Interviewer: The target is the ATP synthase epsilon chain from Alphaproteobacteria: MTDTMHLEIVSPERLLKDAQVAMVVVPGMDGDFAAMPQHAPMMSTIRPGVIEIYEQESGTAERLFVKGGLAQISPEGLTILAEETLSLDGVNAEELAQNISNMQEDIQDAKDDIARAGFEKELAWMTALQEVIAA

The starting design is a 79-residue minibinder: MREVIERIAHQIRLLIHLEILMEEIRRKLREGRVSDEERRELMDNLRFLRRMYRKVAEALERSIEEYRRLRRNGGFDDR

Backbone model:
Amino acid sequence: MTDTMHLEIVSPERLLKDAQVAMVVVPGMDGDFAAMPQHAPMMSTIRPGVIEIYEQESGTAERLFVKGGLAQISPEGLTILAEETLSLDGVNAEELAQNISNMQEDIQDAKDDIARAGFEKELAWMTALQEVIAA
Amino acid sequence: MREVIERIAHQIRLLIHLEILMEEIRRKLREGRVSDEERRELMDNLRFLRRMYRKVAEALERSIEEYRRLRRNGGFDDR
Repeated sequence: MTDTMHLEIVSPERLLKDAQVAMVVVPGMDGDFAAMPQHAPMMSTIRPGVIEIYEQESGTAERLFVKGGLAQISPEGLTILAEETLSLDGVNAEELAQNISNMQEDIQDAKDDIARAGFEKELAWMTALQEVIAA
Repeated sequence: MREVIERIAHQIRLLIHLEILMEEIRRKLREGRVSDEERRELMDNLRFLRRMYRKVAEALERSIEEYRRLRRNGGFDDR
């Protein structure tokens, strides 16, 4: 069966993806889930991680790293509201490790809970990115 | 210039979409009987949508200022 659904990925600056796809694997807050044609309507926040896009069920996935977002499944397809995305090409693992170390120091040195929460949010996507590139 | 105008249009459409989604969630919270877990999920979704709305609104403000700068400082140079 050649079922596809509409995928739309948008950011504050532009439309990032508009395509017909067979399946998308999304890093939902309660665990990874697969969105396919005729999936029941839902809305879920996205944790930092990789969105895997399969144009064909048996094909190679296109991968897009997001720092966070929200996935909405409706009868028309899947819409992803992405806060920010990163290309996985050219990520410097040593530089990332240094940034993570610096962020951990910032968290330790944070002057109040608001500053600490901000640093912890940054650390979360950096740690997720590190795990992705190490795999 | 055309790319800035297209970016502004995108941002306006996105703000409208976000408002619709947020209102749908607010309606569910007002009228529906929801479990404690479902309420928590709806509140998390709403919190993200408000944050995204703020980010898009700030990006739109920057896009509008860029448009104004191109009109003023570059002088529209179709002369």

How does it sit?

Designer: It lays two helices against the target. On the first, H10 and Q11 meet the target's strand and loop from V10 to R14. On the second, N45, F48, L49 and M52 cover a hydrophobic patch that includes target M43, L70 and L81, with salt bridges nearby. All structures here, and the effects of every sequence change, come from computer predictions rather than measurements.

Interviewer: That design is our incumbent, the one to beat. What does F48H/R51E do?

Designer: Binder F48 rests on target G69, L70, L81 and E83, while R51 pairs with target E83. Computed binding goes down sharply, and the mutant has no reliable placement. It probably suffers from poorer hydrophobic cover, an acid facing an acid, or both.

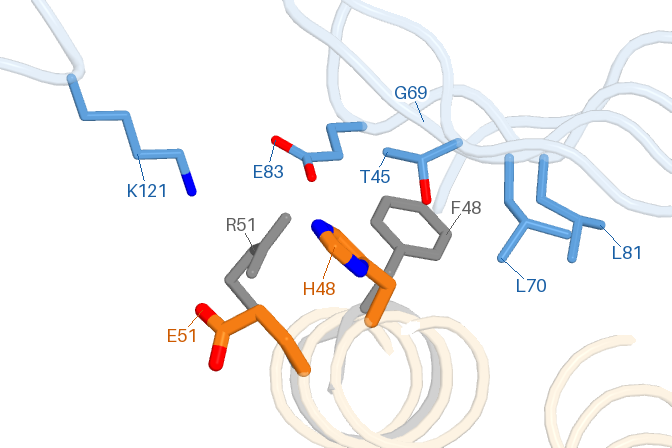
F48H/R51E near target L70, L81 and E83, with old side chains gray, new ones orange and target residues blue. Each close-up shows one of several predicted models, with close polar atoms joined by dashes; the text counts only contacts that most of the models share.

Interviewer: What about I25Y/D44T?

Designer: Binder I25 grazes target M43, and D44 grazes target T45. The mutant ranks far lower, with no settled pose. Tyrosine may be too bulky here, but such light contacts hardly explain the loss.

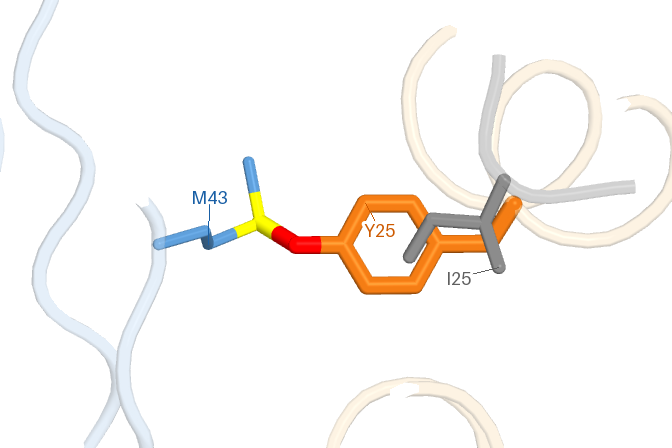
I25Y beside target M43.

Interviewer: And Q11F/D44N?

Designer: Binder Q11 hydrogen-bonds to the backbone of target P12, and D44 lies at the edge of target T45. The modelled interaction gets much weaker, and the docking becomes uncertain. Phenylalanine cannot make that hydrogen bond, though D44N could contribute too.

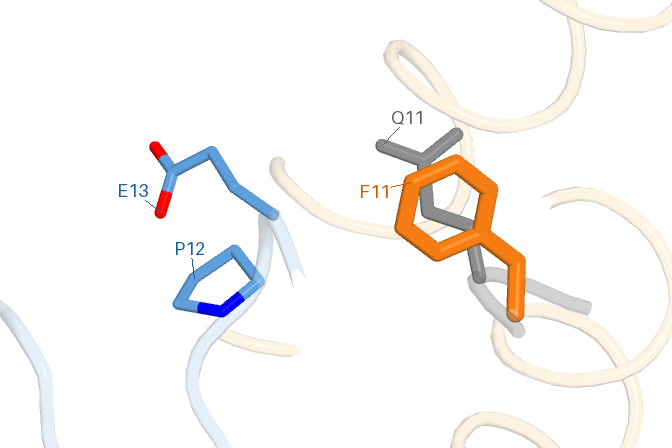
Q11F beside target P12 and E13.

Interviewer: How does H10V/L18S fare?

Designer: Binder H10 lies against target V10, E13 and R14 and bonds to the backbone of target S11 and R14. L18 brushes target L81. The pair is expected to reduce affinity. The new valine scarcely reaches target V10, and although binder R13 gains a salt bridge to target E8, binder N45 and M52 lose contacts. Valine seems too small to replace the ring.

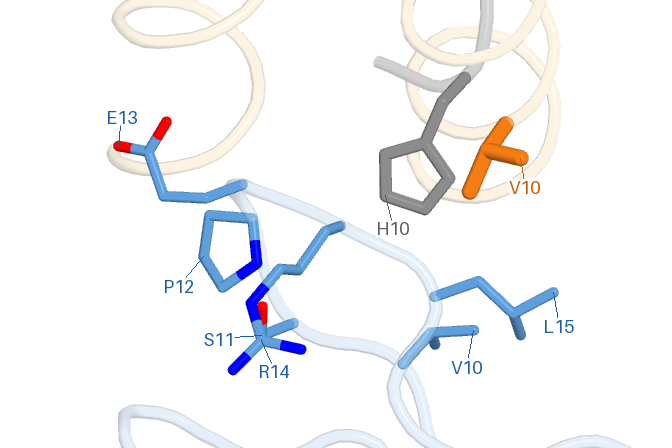
H10V against the target stretch from V10 to L15.

Interviewer: What happens with L14S/L18D/E41D?

Designer: Binder L14 skims target V10, S11 and P12, both leucines skim target L81, and E41 sits near the like-charged target D30. These swaps are predicted to be very harmful, and no clear pose emerges. They may strip hydrophobic cover while leaving the charge repulsion in place.

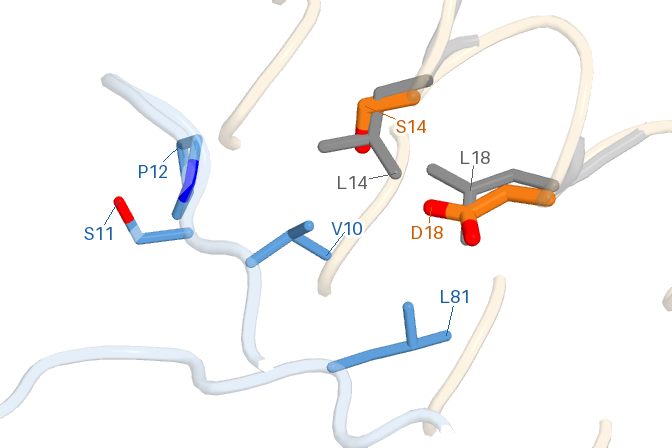
L14S/L18D, laid onto the earlier design's pose, near target V10, P12 and L81.

Interviewer: And Q11M/K55E?

Designer: Binder Q11 holds the backbone of target P12, and K55 forms a salt bridge with target E83, close to target K121. Computed binding goes down steeply, leaving the placement unresolved. Methionine gives up the hydrogen bond and glutamate probably repels target E83, so either could be responsible.

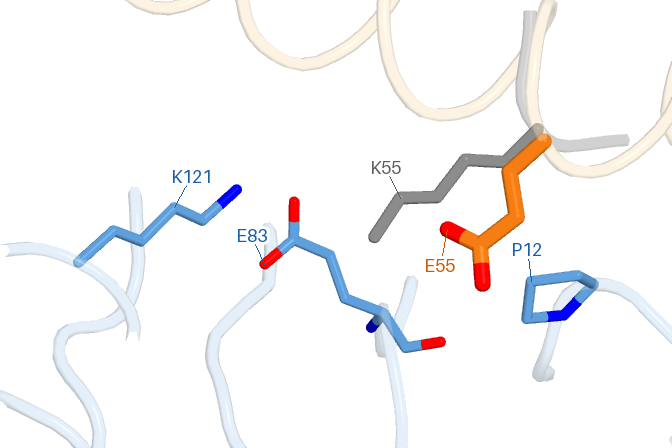
K55E near target P12, E83 and K121.

Interviewer: What comes of L14Q/N45Q?

Designer: Binder L14 lightly meets the target around V10, while N45 touches target M43 and L70 and bonds to the methionine's backbone. This mutant ranks much lower. Q45 keeps the packing without the bond. Q14 bonds to the backbone of target S11, while binder H10 loses its backbone bonds. The new polar contacts may come at the expense of better-placed ones.

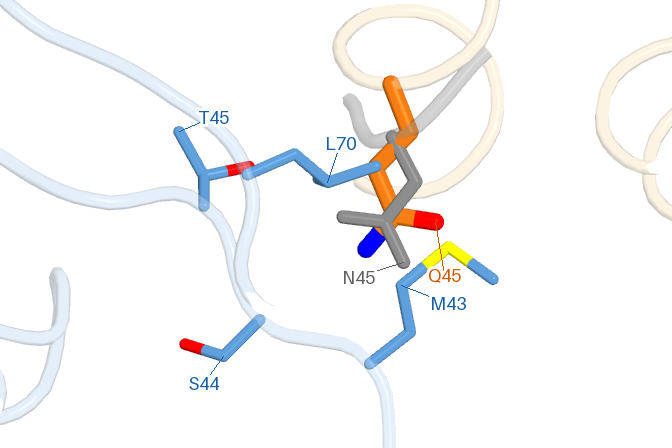
N45Q near target M43 and L70.

Interviewer: How about E41N/F48H?

Designer: Binder E41 is near target D30, and F48 covers the patch around target L70 and L81. The modelled interaction gets far weaker. N41 has no lasting contact, and H48 leaves the patch for target T45. Uncovering that surface likely outweighs any relief from charge repulsion.

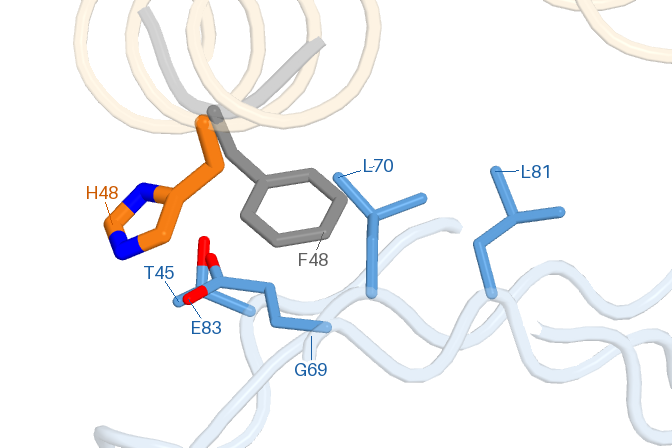
F48H among target T45, L70 and L81.

Interviewer: And L21M/F48Q/V56E?

Designer: Binder L21 grazes target M43, Q72 and L81, F48 fills the same patch as before, and V56 leans on target P12. The combination is expected to reduce affinity greatly, and it yields no dependable pose. Polar side chains at 48 and 56 plausibly suit those nonpolar surfaces poorly.

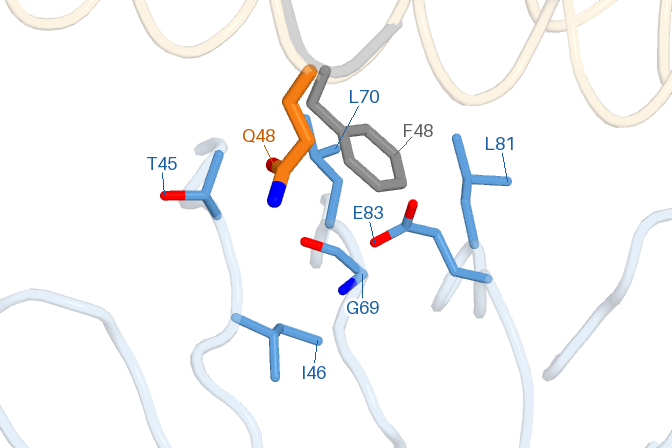
F48Q, laid onto the earlier design's pose, near target G69, L70 and L81.

Interviewer: What does H10I/R51Y/M52N do?

Designer: Binder H10 meets the target around S11 and R14, R51 pairs with target E83, and M52 nestles among target S11, P12, L81, A82 and E83. Computed binding goes down a long way, with no trustworthy docking. A ring, a salt bridge and a hydrophobic side chain vanish together, so the cause cannot be singled out.

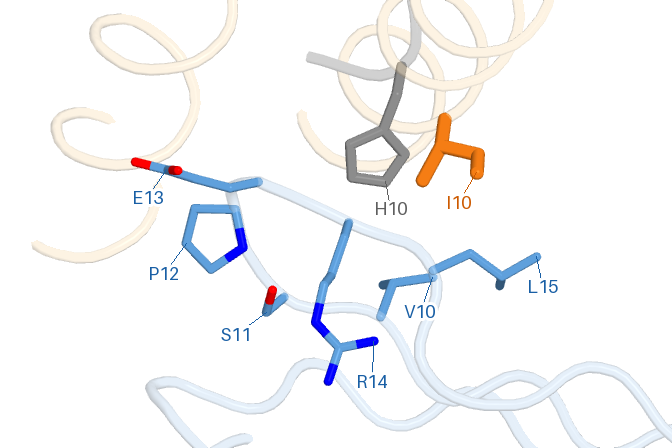
H10I near target V10, E13 and R14.

Interviewer: And L18N/M52F?

Designer: Binder L18 just reaches target L81, and M52 spans the gap between target P12 and L81. The mutant ranks higher and becomes the incumbent. F52 presses on target S11, P12 and L81, while N18 remains peripheral. Binder H17 gains a hydrogen bond to target Q72, though H10 and N45 each lose a backbone bond. The rigid ring may fill the gap better, but its effect is not separated from that of L18N.

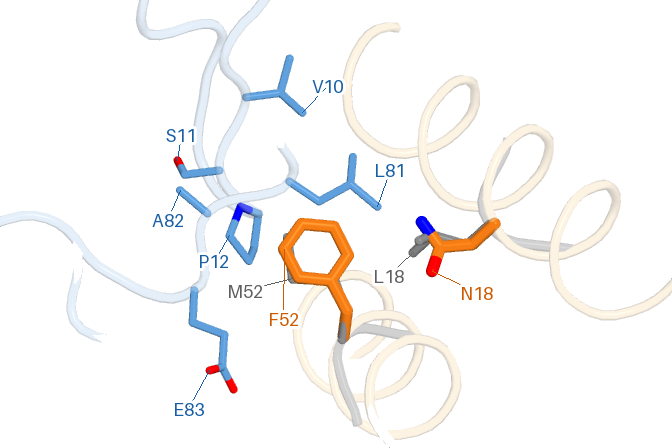
L18N/M52F near target S11, P12 and L81.

Interviewer: On that background, what about N45W/R62D?

Designer: Binder N45 lies on target M43 and L70, and R62 forms a salt bridge with target E13. The modelled interaction gets weaker. W45 touches the same residues, whereas D62 has no steady partner, making the lost bridge a likely cause.

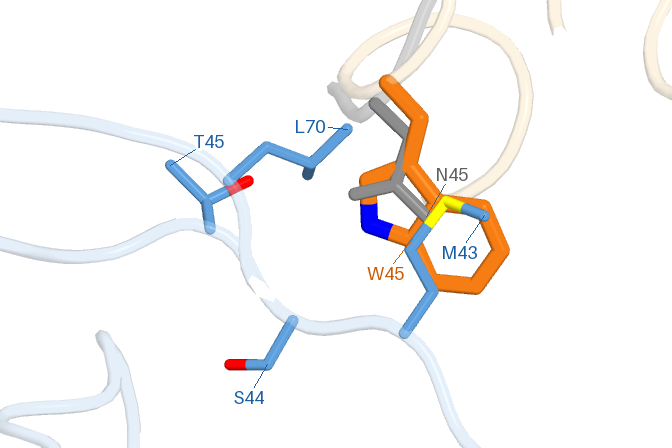
N45W near target M43 and L70.

Interviewer: How does L21K/F48I fare?

Designer: Binder L21 now rests against target Q72, and F48 still covers target L70 and L81. The pair is predicted to be strongly harmful, and the pose is uncertain. Isoleucine is hydrophobic but may not match the flat ring's shape, and lysine may bring a charge into a partly buried spot.

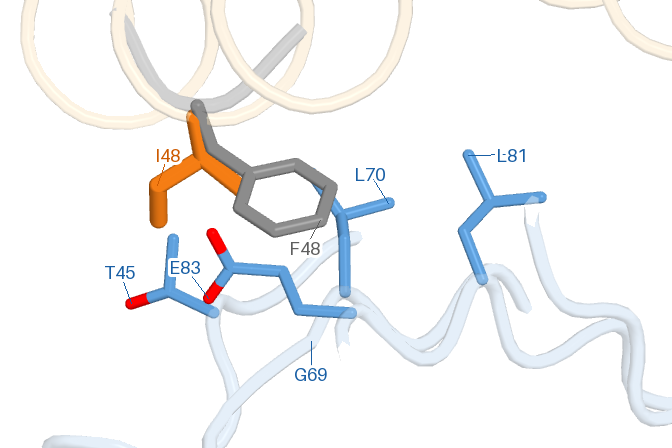
F48I, laid onto the earlier design's pose, near target G69, L70 and L81.

Interviewer: What happens with H10F/E41Q?

Designer: Binder H10 contacts target V10, R14 and L15 and bonds to the backbone of target S11. E41 still faces target D30. Computed binding goes up, and both swaps are carried forward. F10 keeps the packing without the bond, suggesting that the ring matters more. Q41 hydrogen-bonds to target D30 where there was repulsion. Either swap could supply the gain.

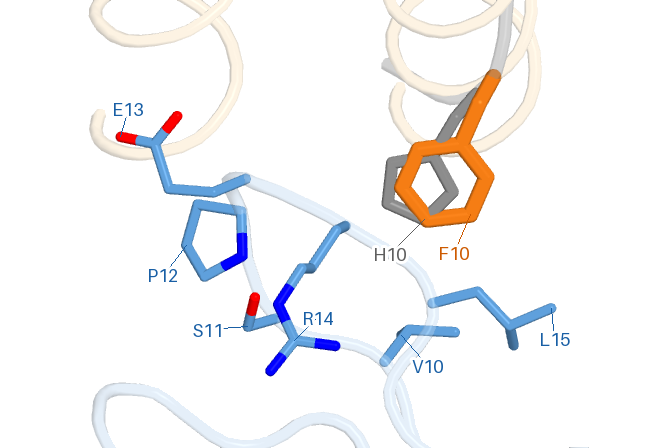
H10F against target V10, R14 and L15.

Interviewer: And L14R/L49Q?

Designer: Binder L14 sits on target V10, and L49 on target L70. This mutant ranks far below the incumbent and finds no convincing placement. Both swaps put polar groups against hydrophobic side chains, which is probably costly.

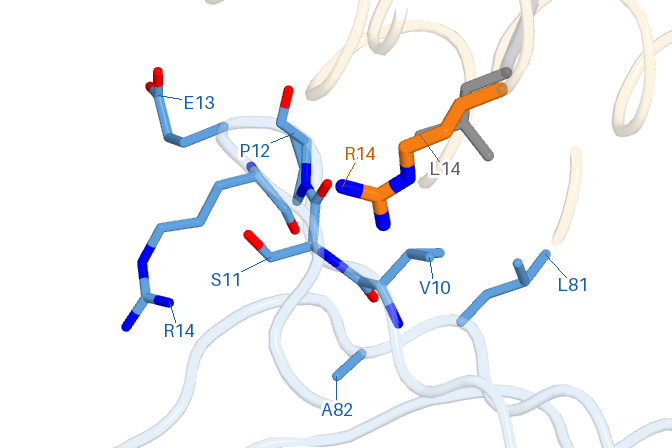
L14R, laid onto the earlier design's pose, near target V10, P12 and L81.

Interviewer: What about M1G/I25V/R71I?

Designer: Binder M1 and R71 make no consistent target contact, and I25 only brushes target M43. Together the swaps are expected to enhance affinity, and this becomes the incumbent. V25 settles more fully against target M43, while G1 and I71 stay out of contact. A snugger fit may help, though the contacts explain little more.

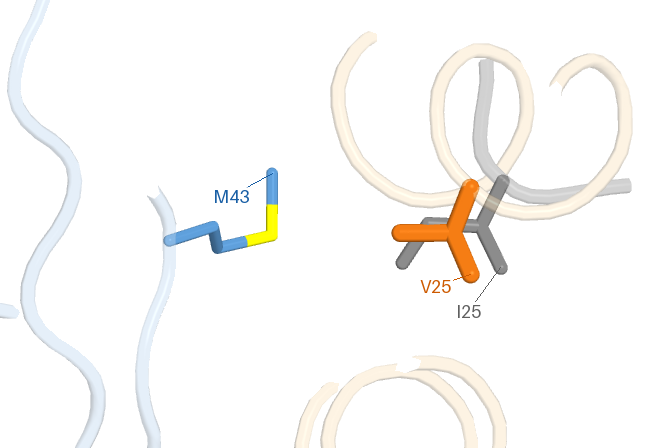
I25V beside target M43.

Interviewer: And D36G/N45I?

Designer: Binder D36 has no regular target partner. N45 touches target M43 and L70 and, in this incumbent, again bonds to the methionine's backbone. The pair is predicted to be harmless but no better, so the incumbent stays. I45 retains the packing, and binder Q41 regains a hydrogen bond to target D30. The backbone bond at 45 appears dispensable here.

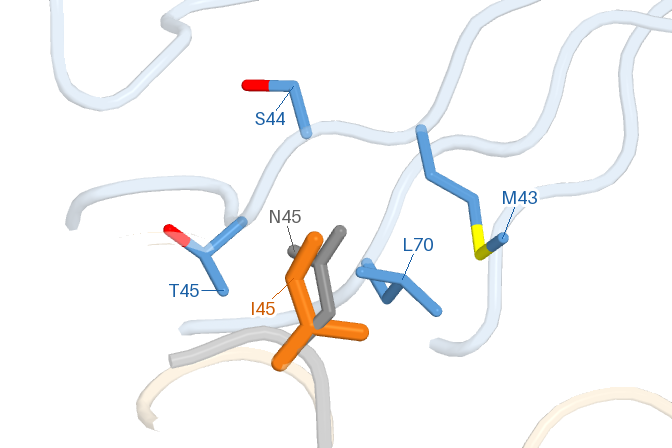
N45I near target M43 and L70.

Interviewer: Which design comes out best overall?

Designer: The one carrying M1G/H10F/L18N/I25V/E41Q/M52F/R71I, which ranks far higher than the start and has a confidently predicted interface: GREVIERIAFQIRLLIHNEILMEEVRRKLREGRVSDEERRQLMDNLRFLRRFYRKVAEALERSIEEYRRLIRNGGFDDR

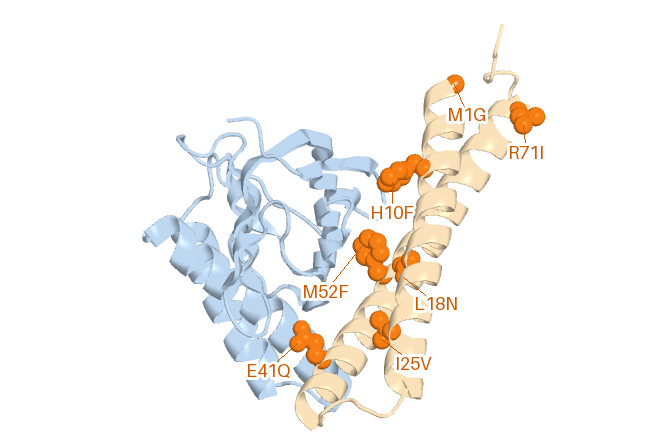
The final complex, with the target pale blue, the binder pale orange and side chains that differ from the start as orange spheres.

Interviewer: What does this target want from a binder?

Designer: The predictions favor aromatic rings on its hydrophobic surfaces: binder F10 against target V10, R14 and L15, F48 over target G69, L70 and L81, and F52 between target P12 and L81. Aliphatic side chains surround them, with L14 on target V10, L21 and V25 on target M43, L49 on target L70 and V56 on target P12.

At the rim, they favor positive residues, with R51 and K55 facing target E83 and R62 facing target E13. Neutral amides at binder 11, 41 and 45 bond to the target's backbone in the final model, although 45 also accommodates isoleucine.

They argue against replacing binder F48, putting small branched residues at 10, making 14, 49 or 56 polar, or placing acids at 51, 55 or 62. Since every mutant combines swaps, each of these preferences remains an inference.